User: The target is a RiboL-PSP-HEPN domain-containing protein from Pseudomonadota. Its site spans helices and neighbouring loops, and the binder is an antibody Fv.

Target: MISIDKFSTTLLEEAKRFLEKATETTDQTSATAYCHASLLLGFSSLEAHMNALADELGMREGLDTLEKSILQEKDFILRKGAFELKKELKMYRLEDRLLFLFARFSNGVEPTTHIWWGELKGGMDLRNRLVHPKDPLQLTPAETAKAMTAIIECLNALFMAIFKRPHPSYNRKLDSMLTF

Starting Fv: VH: DVQLQESGPSLVKPSQTLSLTCSVTGDTEALGPPSWIRKFPGNRLEYMGYVREKDNTRYNPSLKSRISITRDTSKNQYYLDLNSVTTEDTATYYCANYDGEYWGQGTLVTVSA VL: DIVLTQSPATLSVTPGNSVSLSCRASQSVLGFMHWYQQKSHESPRLLIKYPRKRGSGIPSRFRGRGRGTRFRLSINSVETEDFGMYFCQQVIGYPETFGGGTKLEIK

Modelled complex:
Amino acid sequence: MISIDKFSTTLLEEAKRFLEKATETTDQTSATAYCHASLLLGFSSLEAHMNALADELGMREGLDTLEKSILQEKDFILRKGAFELKKELKMYRLEDRLLFLFARFSNGVEPTTHIWWGELKGGMDLRNRLVHPKDPLQLTPAETAKAMTAIIECLNALFMAIFKRPHPSYNRKLDSMLTF
Amino acid sequence: DVQLQESGPSLVKPSQTLSLTCSVTGDTEALGPPSWIRKFPGNRLEYMGYVREKDNTRYNPSLKSRISITRDTSKNQYYLDLNSVTTEDTATYYCANYDGEYWGQGTLVTVSA
Amino acid sequence: DIVLTQSPATLSVTPGNSVSLSCRASQSVLGFMHWYQQKSHESPRLLIKYPRKRGSGIPSRFRGRGRGTRFRLSINSVETEDFGMYFCQQVIGYPETFGGGTKLEIK
Repeated sequence: MISIDKFSTTLLEEAKRFLEKATETTDQTSATAYCHASLLLGFSSLEAHMNALADELGMREGLDTLEKSILQEKDFILRKGAFELKKELKMYRLEDRLLFLFARFSNGVEPTTHIWWGELKGGMDLRNRLVHPKDPLQLTPAETAKAMTAIIECLNALFMAIFKRPHPSYNRKLDSMLTF
Repeated sequence: DVQLQESGPSLVKPSQTLSLTCSVTGDTEALGPPSWIRKFPGNRLEYMGYVREKDNTRYNPSLKSRISITRDTSKNQYYLDLNSVTTEDTATYYCANYDGEYWGQGTLVTVSA
Repeated sequence: DIVLTQSPATLSVTPGNSVSLSCRASQSVLGFMHWYQQKSHESPRLLIKYPRKRGSGIPSRFRGRGRGTRFRLSINSVETEDFGMYFCQQVIGYPETFGGGTKLEIK
């Protein structure tokens, strides 16, 4: 049985809850702040889930040095004709790590053929605009919802592909278990 | 303080490409790209699509191979091309911001021989 | 596609009376429903989003409610400027879809 990090799932439920608050409030400044929180927490949950999956999968035999590099986010070097893993950190893009997980561990799931993949890339662009605040962005609840739905679809696709069962939070979609 | 305006020909022949422009003026930095929406005779509205940052597009699947939406960031203009039109593409075409707070006036495009 | 069914198709009302318009979705859209008004020769005007939030400058006589698959727009004490078409729109599905509309007309 795969160990699902409860913290990663909590982040997802928090992201959903902030989106609910964005649709509930009448104050526009508050609604925008809730959308920001929802989007950032949603991607934090995706990253946390991916890291937990990478840790689990990285313990399997038959992985080469480049595969270990992307799973563990550690650099590599070529020595005497062979690649060796280093202790130094090597950061990979979220998109690349996700595509690697599907390519290596999913028996042919191609995420780029799905509508949710395009929405996920759109969500990554929105998140990147929030951390690079040169251009103000008034993120709407509907845009946030599409990004959050894509995150949930991505997590479910990973679970179906790797574990042959749905993600535990999939059936609730954007309905949060939290009520704060 | 934001204005959107559609422009382009009002008559297009069958099998040709329908080409429209959405011009956006005013305080636009917070809005994001506008969407294209059309209204058919008989009051049916259809979402068509939009183009995101870095020219990523989002199109209604029903229009998949016929639609192209592009932009010119220096002019704050967005372009709709709909290929191989038929009389069934006769509609009033609108651009609107994603959340629906701002709409252009719309432009009627008739497809007729 | 998520199909939105609006009823009734036409609603005749005397000014001053109150009305309620219905929109039903073929599957849950949670709270992601908008309402528009469109008068002859005008662009759509956002009335309600999510589905209780009034758009900018929308009078309090317009009220929305619903969640999931069943939504309503209420207009208390209809005024002569309220006559026209009313559309619902879901904004969570791919693609976004609109209802077929309800025509509000003078009795």

How should I read the results?

Reply: Every structure and outcome here is computed, not measured. Binder residues carry HC or LC, for heavy or light chain, and are numbered sequentially along each; residues without a prefix are the target's. Each step is compared with the baseline, the best design so far.

User: What comes of threonine in place of HC Ala30 and aspartate in place of HC Arg58?

Reply: This scores far below the baseline. HC Arg58 forms a salt bridge with Glu119, which aspartate would probably repel. The variant has no reliable placement, however, so neither mutation can be singled out.

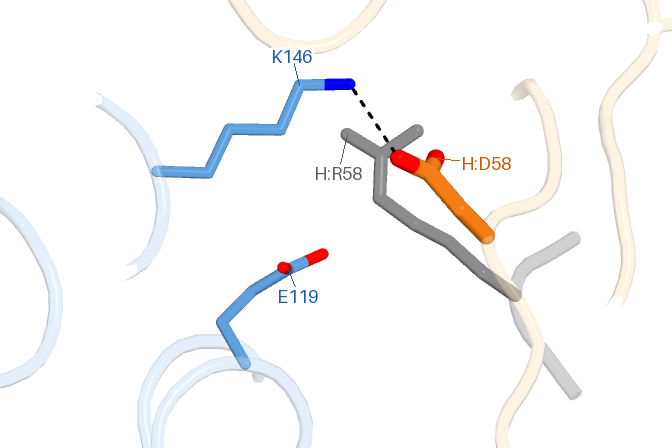
Aspartate in place of HC Arg58 near Glu119 and Lys146, with the old side chain gray, the new orange and target residues blue. The close-ups each come from a single predicted structure, whose polar contacts are dashed; the text counts only contacts that most of the models share.

User: And tyrosine in place of HC Ala30, valine in place of LC Leu30 and aspartate in place of LC Gly93?

Reply: They score far below the baseline. Originally, HC Ala30 shares a backbone hydrogen bond with Gln138, LC Leu30 rests against Leu174, and LC Gly93 grazes Lys146. Tyrosine might crowd the target loop, but the new arrangement is too uncertain to tell.

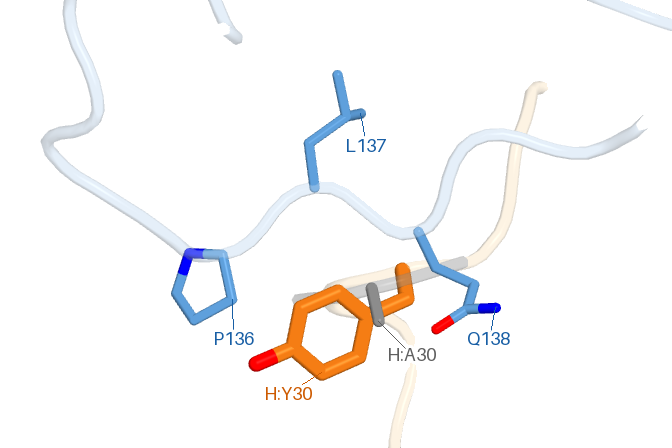
Tyrosine in place of HC Ala30, beside Pro136, Leu137 and Gln138.

User: What about isoleucine in place of LC Lys53 and leucine in place of LC Ile92?

Reply: The pair scores above the baseline and replaces it. LC Ile53 trades lysine's hydrogen bond to the Thr25 backbone for packing against Thr26 and Gln28, suggesting that a branched hydrocarbon suits this edge. LC Leu92 sits more loosely on Ala145 and Leu174. Hydrogen bonds also appear from HC Asn56 to Gly118 and LC Lys49 to Gln28, so credit is hard to assign.

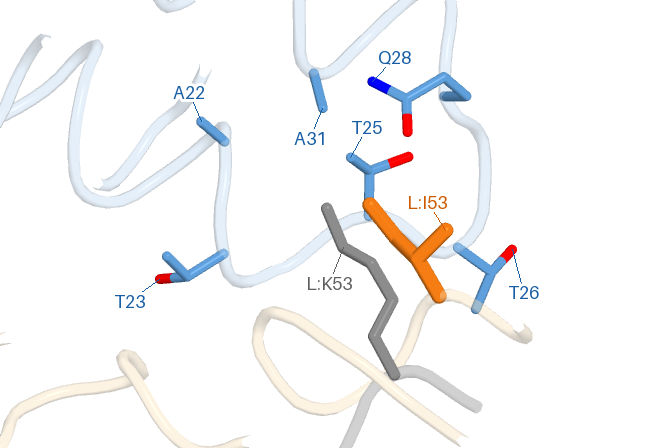
Isoleucine in place of LC Lys53, near Thr25, Thr26 and Gln28.

User: Glutamate in place of HC Arg52, glutamine in place of HC Tyr98 and asparagine in place of LC Tyr50?

Reply: That step scores far below the baseline, with no dependable pose. Both tyrosines lie against Ala142, while HC Arg52 pairs with Glu119. Putting an acid opposite that glutamate is a plausible cause.

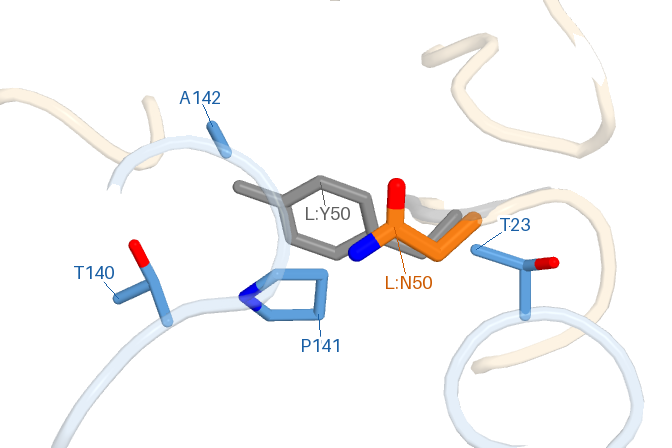
Asparagine in place of LC Tyr50, overlaid on the baseline pose near Pro141 and Ala142.

User: How do arginine in place of HC Glu53 and methionine in place of HC Arg58 fare?

Reply: They score above the baseline, and both are kept. HC Glu53 sits near the similarly charged Asp125; arginine packs there and forms a salt bridge with Asp135, despite lying against Arg129. HC Met58 gives up the bridge to Glu119 but packs against it, and removes a positive charge beside Lys146. Better charge matching may explain the gain.

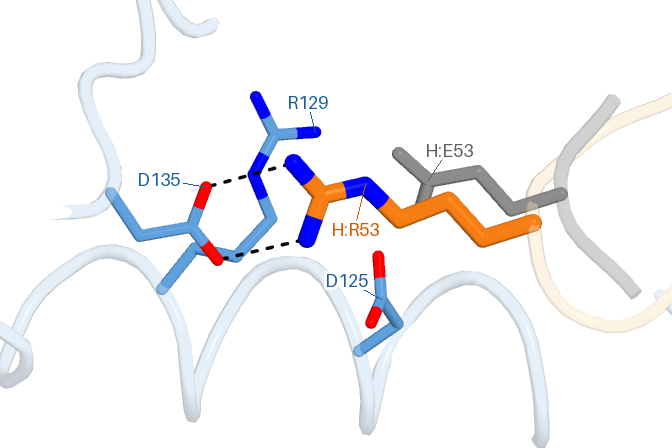
Arginine in place of HC Glu53, among Asp125, Arg129 and Asp135.

User: Tryptophan in place of both LC Tyr50 and LC Tyr94?

Reply: The result scores far below the baseline and cannot be placed with confidence. LC Tyr50 hydrogen-bonds to the Ala142 backbone, and LC Tyr94 leans on Ile115. Tryptophan is bulkier and lacks the hydroxyl, so it may fit poorly at either spot.

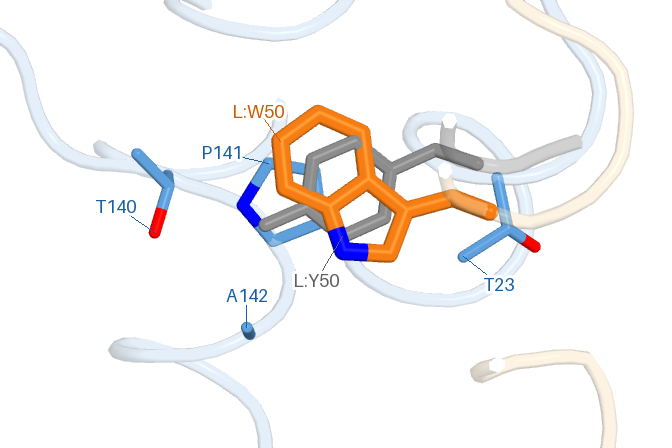
Tryptophan in place of LC Tyr50, near Thr23, Pro141 and Ala142.

User: What of asparagine in place of HC Leu31, leucine in place of HC Arg52 and alanine in place of HC Thr57?

Reply: Together they score far below the baseline. HC Leu52 meets Gly118 but cannot keep the Glu119 salt bridge, and HC Arg53 loses its bridge to Asp135. The other mutated positions hardly engage the target, making arginine's removal the likeliest cause.

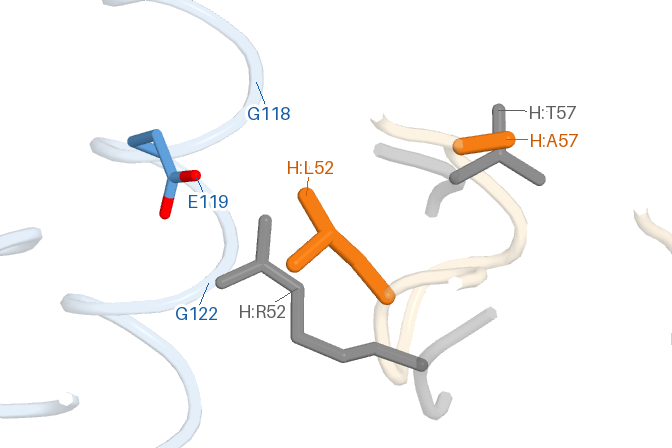
Leucine in place of HC Arg52 and alanine in place of HC Thr57, with Gly118, Glu119 and Gly122.

User: Methionine in place of HC Ala30, glutamate in place of HC Arg53 and glutamine in place of LC Gly31?

Reply: This combination scores below the baseline. HC Met30 touches Gln138 without the backbone hydrogen bond, and HC Glu53 forfeits the Asp135 bridge. A new hydrogen bond from LC Gln31 to Thr23 apparently does not compensate.

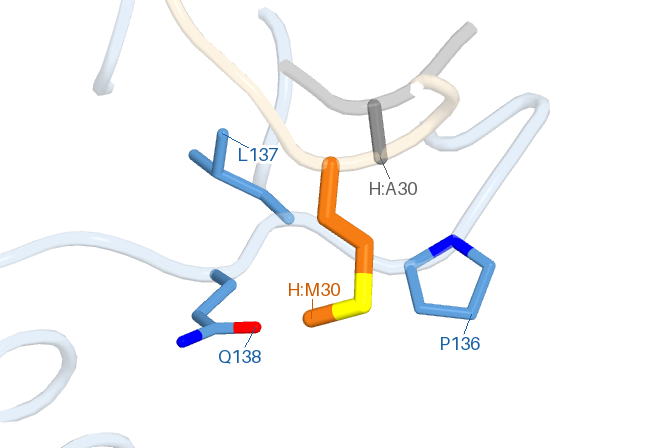
Methionine in place of HC Ala30, beside Pro136, Leu137 and Gln138.

User: And leucine in place of LC Phe32, serine in place of LC Ile53 and tyrosine in place of LC Glu96?

Reply: The variant scores far below the baseline, its position unresolved. It removes a ring nestled among Leu19, Thr23, Pro141, Ala142 and Ala145, the side chain against Thr26, and the acid paired with Lys146. Any of these losses could matter.

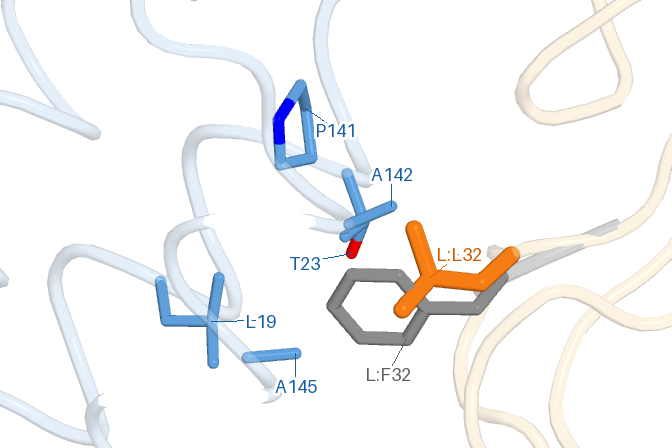
Leucine in place of LC Phe32, among Leu19, Thr23, Pro141, Ala142 and Ala145.

User: Aspartate in place of LC Leu30 with alanine in place of LC Ile53?

Reply: These score far below the baseline. No trustworthy pose emerges, but a charge probably suits Leu174 less than leucine does, and alanine may be too short to reach Thr26 and Gln28.

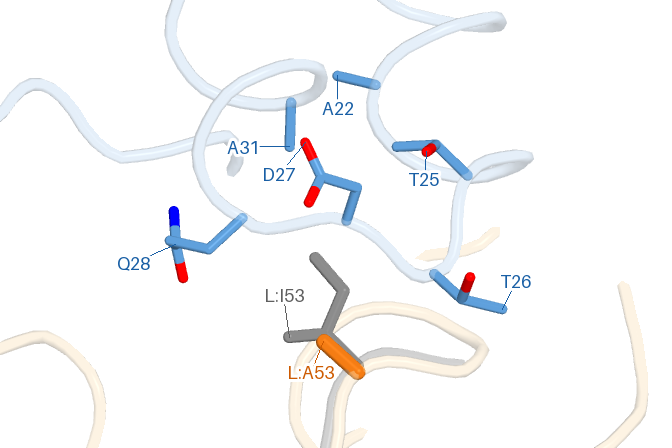
Alanine in place of LC Ile53, overlaid on the baseline pose near Thr26 and Gln28.

User: What happens with leucine in place of HC Asn56 and glutamate in place of LC Gly31?

Reply: The design scores far below the baseline, and its contacts are uncertain. Leucine's side chain cannot reproduce asparagine's hydrogen bond to the Gly118 backbone, and glutamate may be awkward where glycine just brushes Thr23.

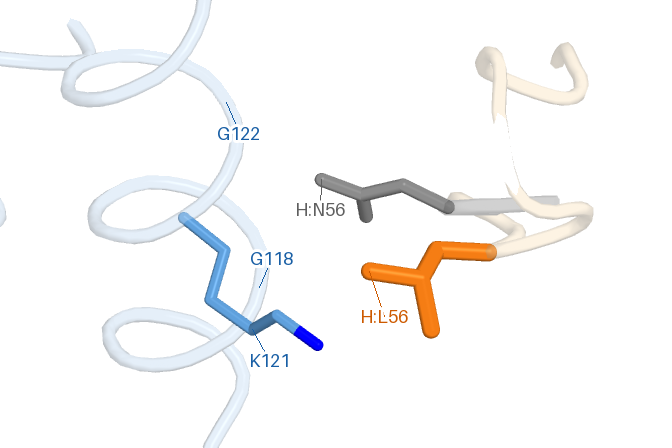
Leucine in place of HC Asn56, overlaid on the baseline pose near Gly118, Lys121 and Gly122.

User: Serine in place of HC Asp99 and tyrosine in place of LC Arg52?

Reply: That pair scores far below the baseline. HC Asp99 rests on Thr140, and LC Arg52 on Glu24 and Thr26. Without a reliable new pose, the contacts leave the drop unexplained.

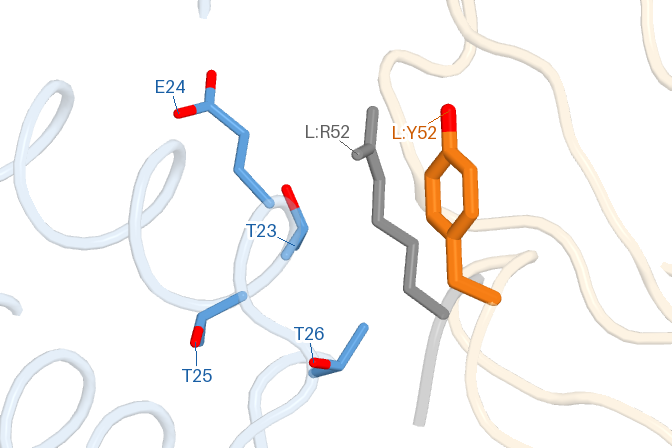
Tyrosine in place of LC Arg52, near Glu24 and Thr26.

User: How about threonine in place of HC Ala30, with asparagine in place of both HC Leu31 and HC Tyr98?

Reply: This scores above the baseline, and all three carry forward. HC Thr30 retains the Leu137 packing and Gln138 backbone bond, while HC Asn31 now grazes Gln138. HC Asn98 gives up tyrosine's contacts with Ala142, Glu143 and Lys146. The contacts do not explain the gain, though that ring looks dispensable here.

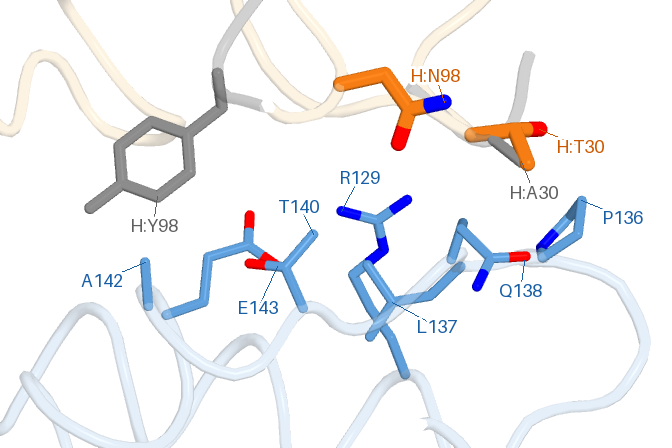
Threonine in place of HC Ala30 and asparagine in place of HC Tyr98, with Leu137, Gln138, Thr140 and Ala142.

User: Asparagine in place of HC Lys54 and arginine in place of LC Gly31?

Reply: They score below the baseline. LC Arg31 adds packing against Thr23 and Glu24, and HC Asn54 skims the helix around Gly122. Elsewhere, the Asp135 salt bridge, Leu137 packing and Gln28 hydrogen bond disappear, perhaps outweighing the additions.

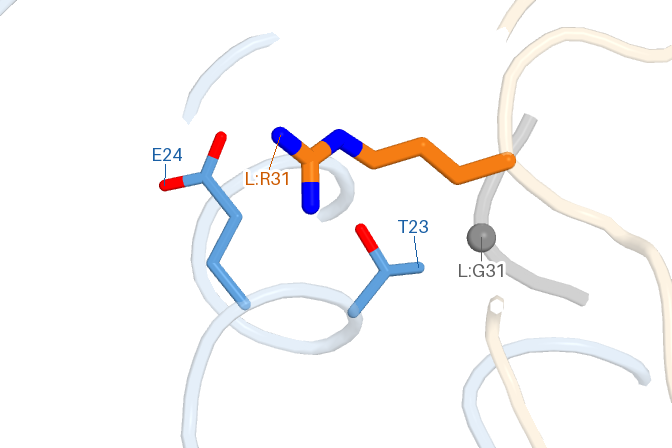
Arginine in place of LC Gly31, beside Thr23 and Glu24.

User: And valine in place of HC Pro33 with tryptophan in place of HC Pro34?

Reply: This step scores below the baseline. Neither proline steadily contacts the target, and their replacements add little, yet HC Thr30 loses its hold on Leu137 and Gln138. The prolines may shape the binder's loop.

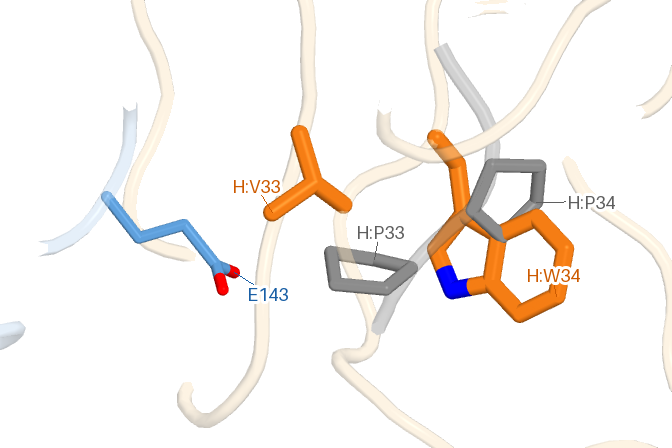
Valine in place of HC Pro33 and tryptophan in place of HC Pro34, with Glu143.

User: Which design is best overall?

Reply: The one carrying HC Thr30, HC Asn31, HC Arg53, HC Met58, HC Asn98, LC Ile53 and LC Leu92. It scores far above the start, with a confidently predicted interface.

Its sequence: VH: DVQLQESGPSLVKPSQTLSLTCSVTGDTETNGPPSWIRKFPGNRLEYMGYVRRKDNTMYNPSLKSRISITRDTSKNQYYLDLNSVTTEDTATYYCANNDGEYWGQGTLVTVSA VL: DIVLTQSPATLSVTPGNSVSLSCRASQSVLGFMHWYQQKSHESPRLLIKYPRIRGSGIPSRFRGRGRGTRFRLSINSVETEDFGMYFCQQVLGYPETFGGGTKLEIK

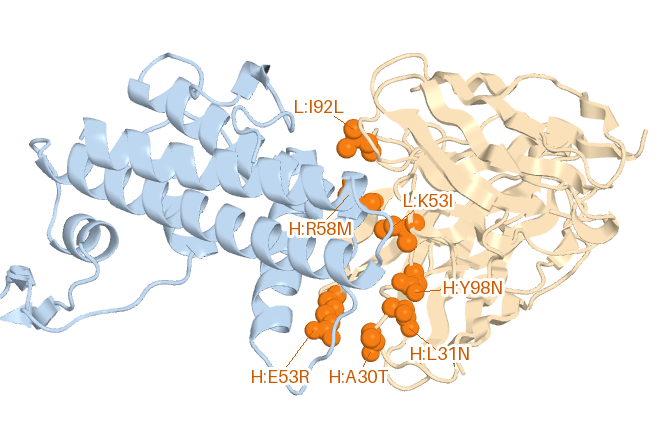
The whole complex, target pale blue and binder pale orange, with mutated side chains as orange spheres.

User: What does this target want from a binder?

Reply: The mutations come in groups, so individual preferences are inferences. The predictions favor matched charges: HC Arg52 at Glu119, HC Arg53 at Asp125 and Asp135, and LC Glu96 at Lys146. They favor the rings of LC Phe32 and LC Tyr50 around Pro141 and Ala142 and of LC Tyr94 at Ile115, with nonpolar packing from LC Leu30, LC Ile53 and HC Met58. They also favor hydrogen bonds to the target backbone from HC Asn56 and a small residue at HC position 30.

They disfavor acids facing Glu119 or Asp125, resizing those light-chain rings, long side chains in place of LC Gly31, and replacing HC Pro33 and HC Pro34 together.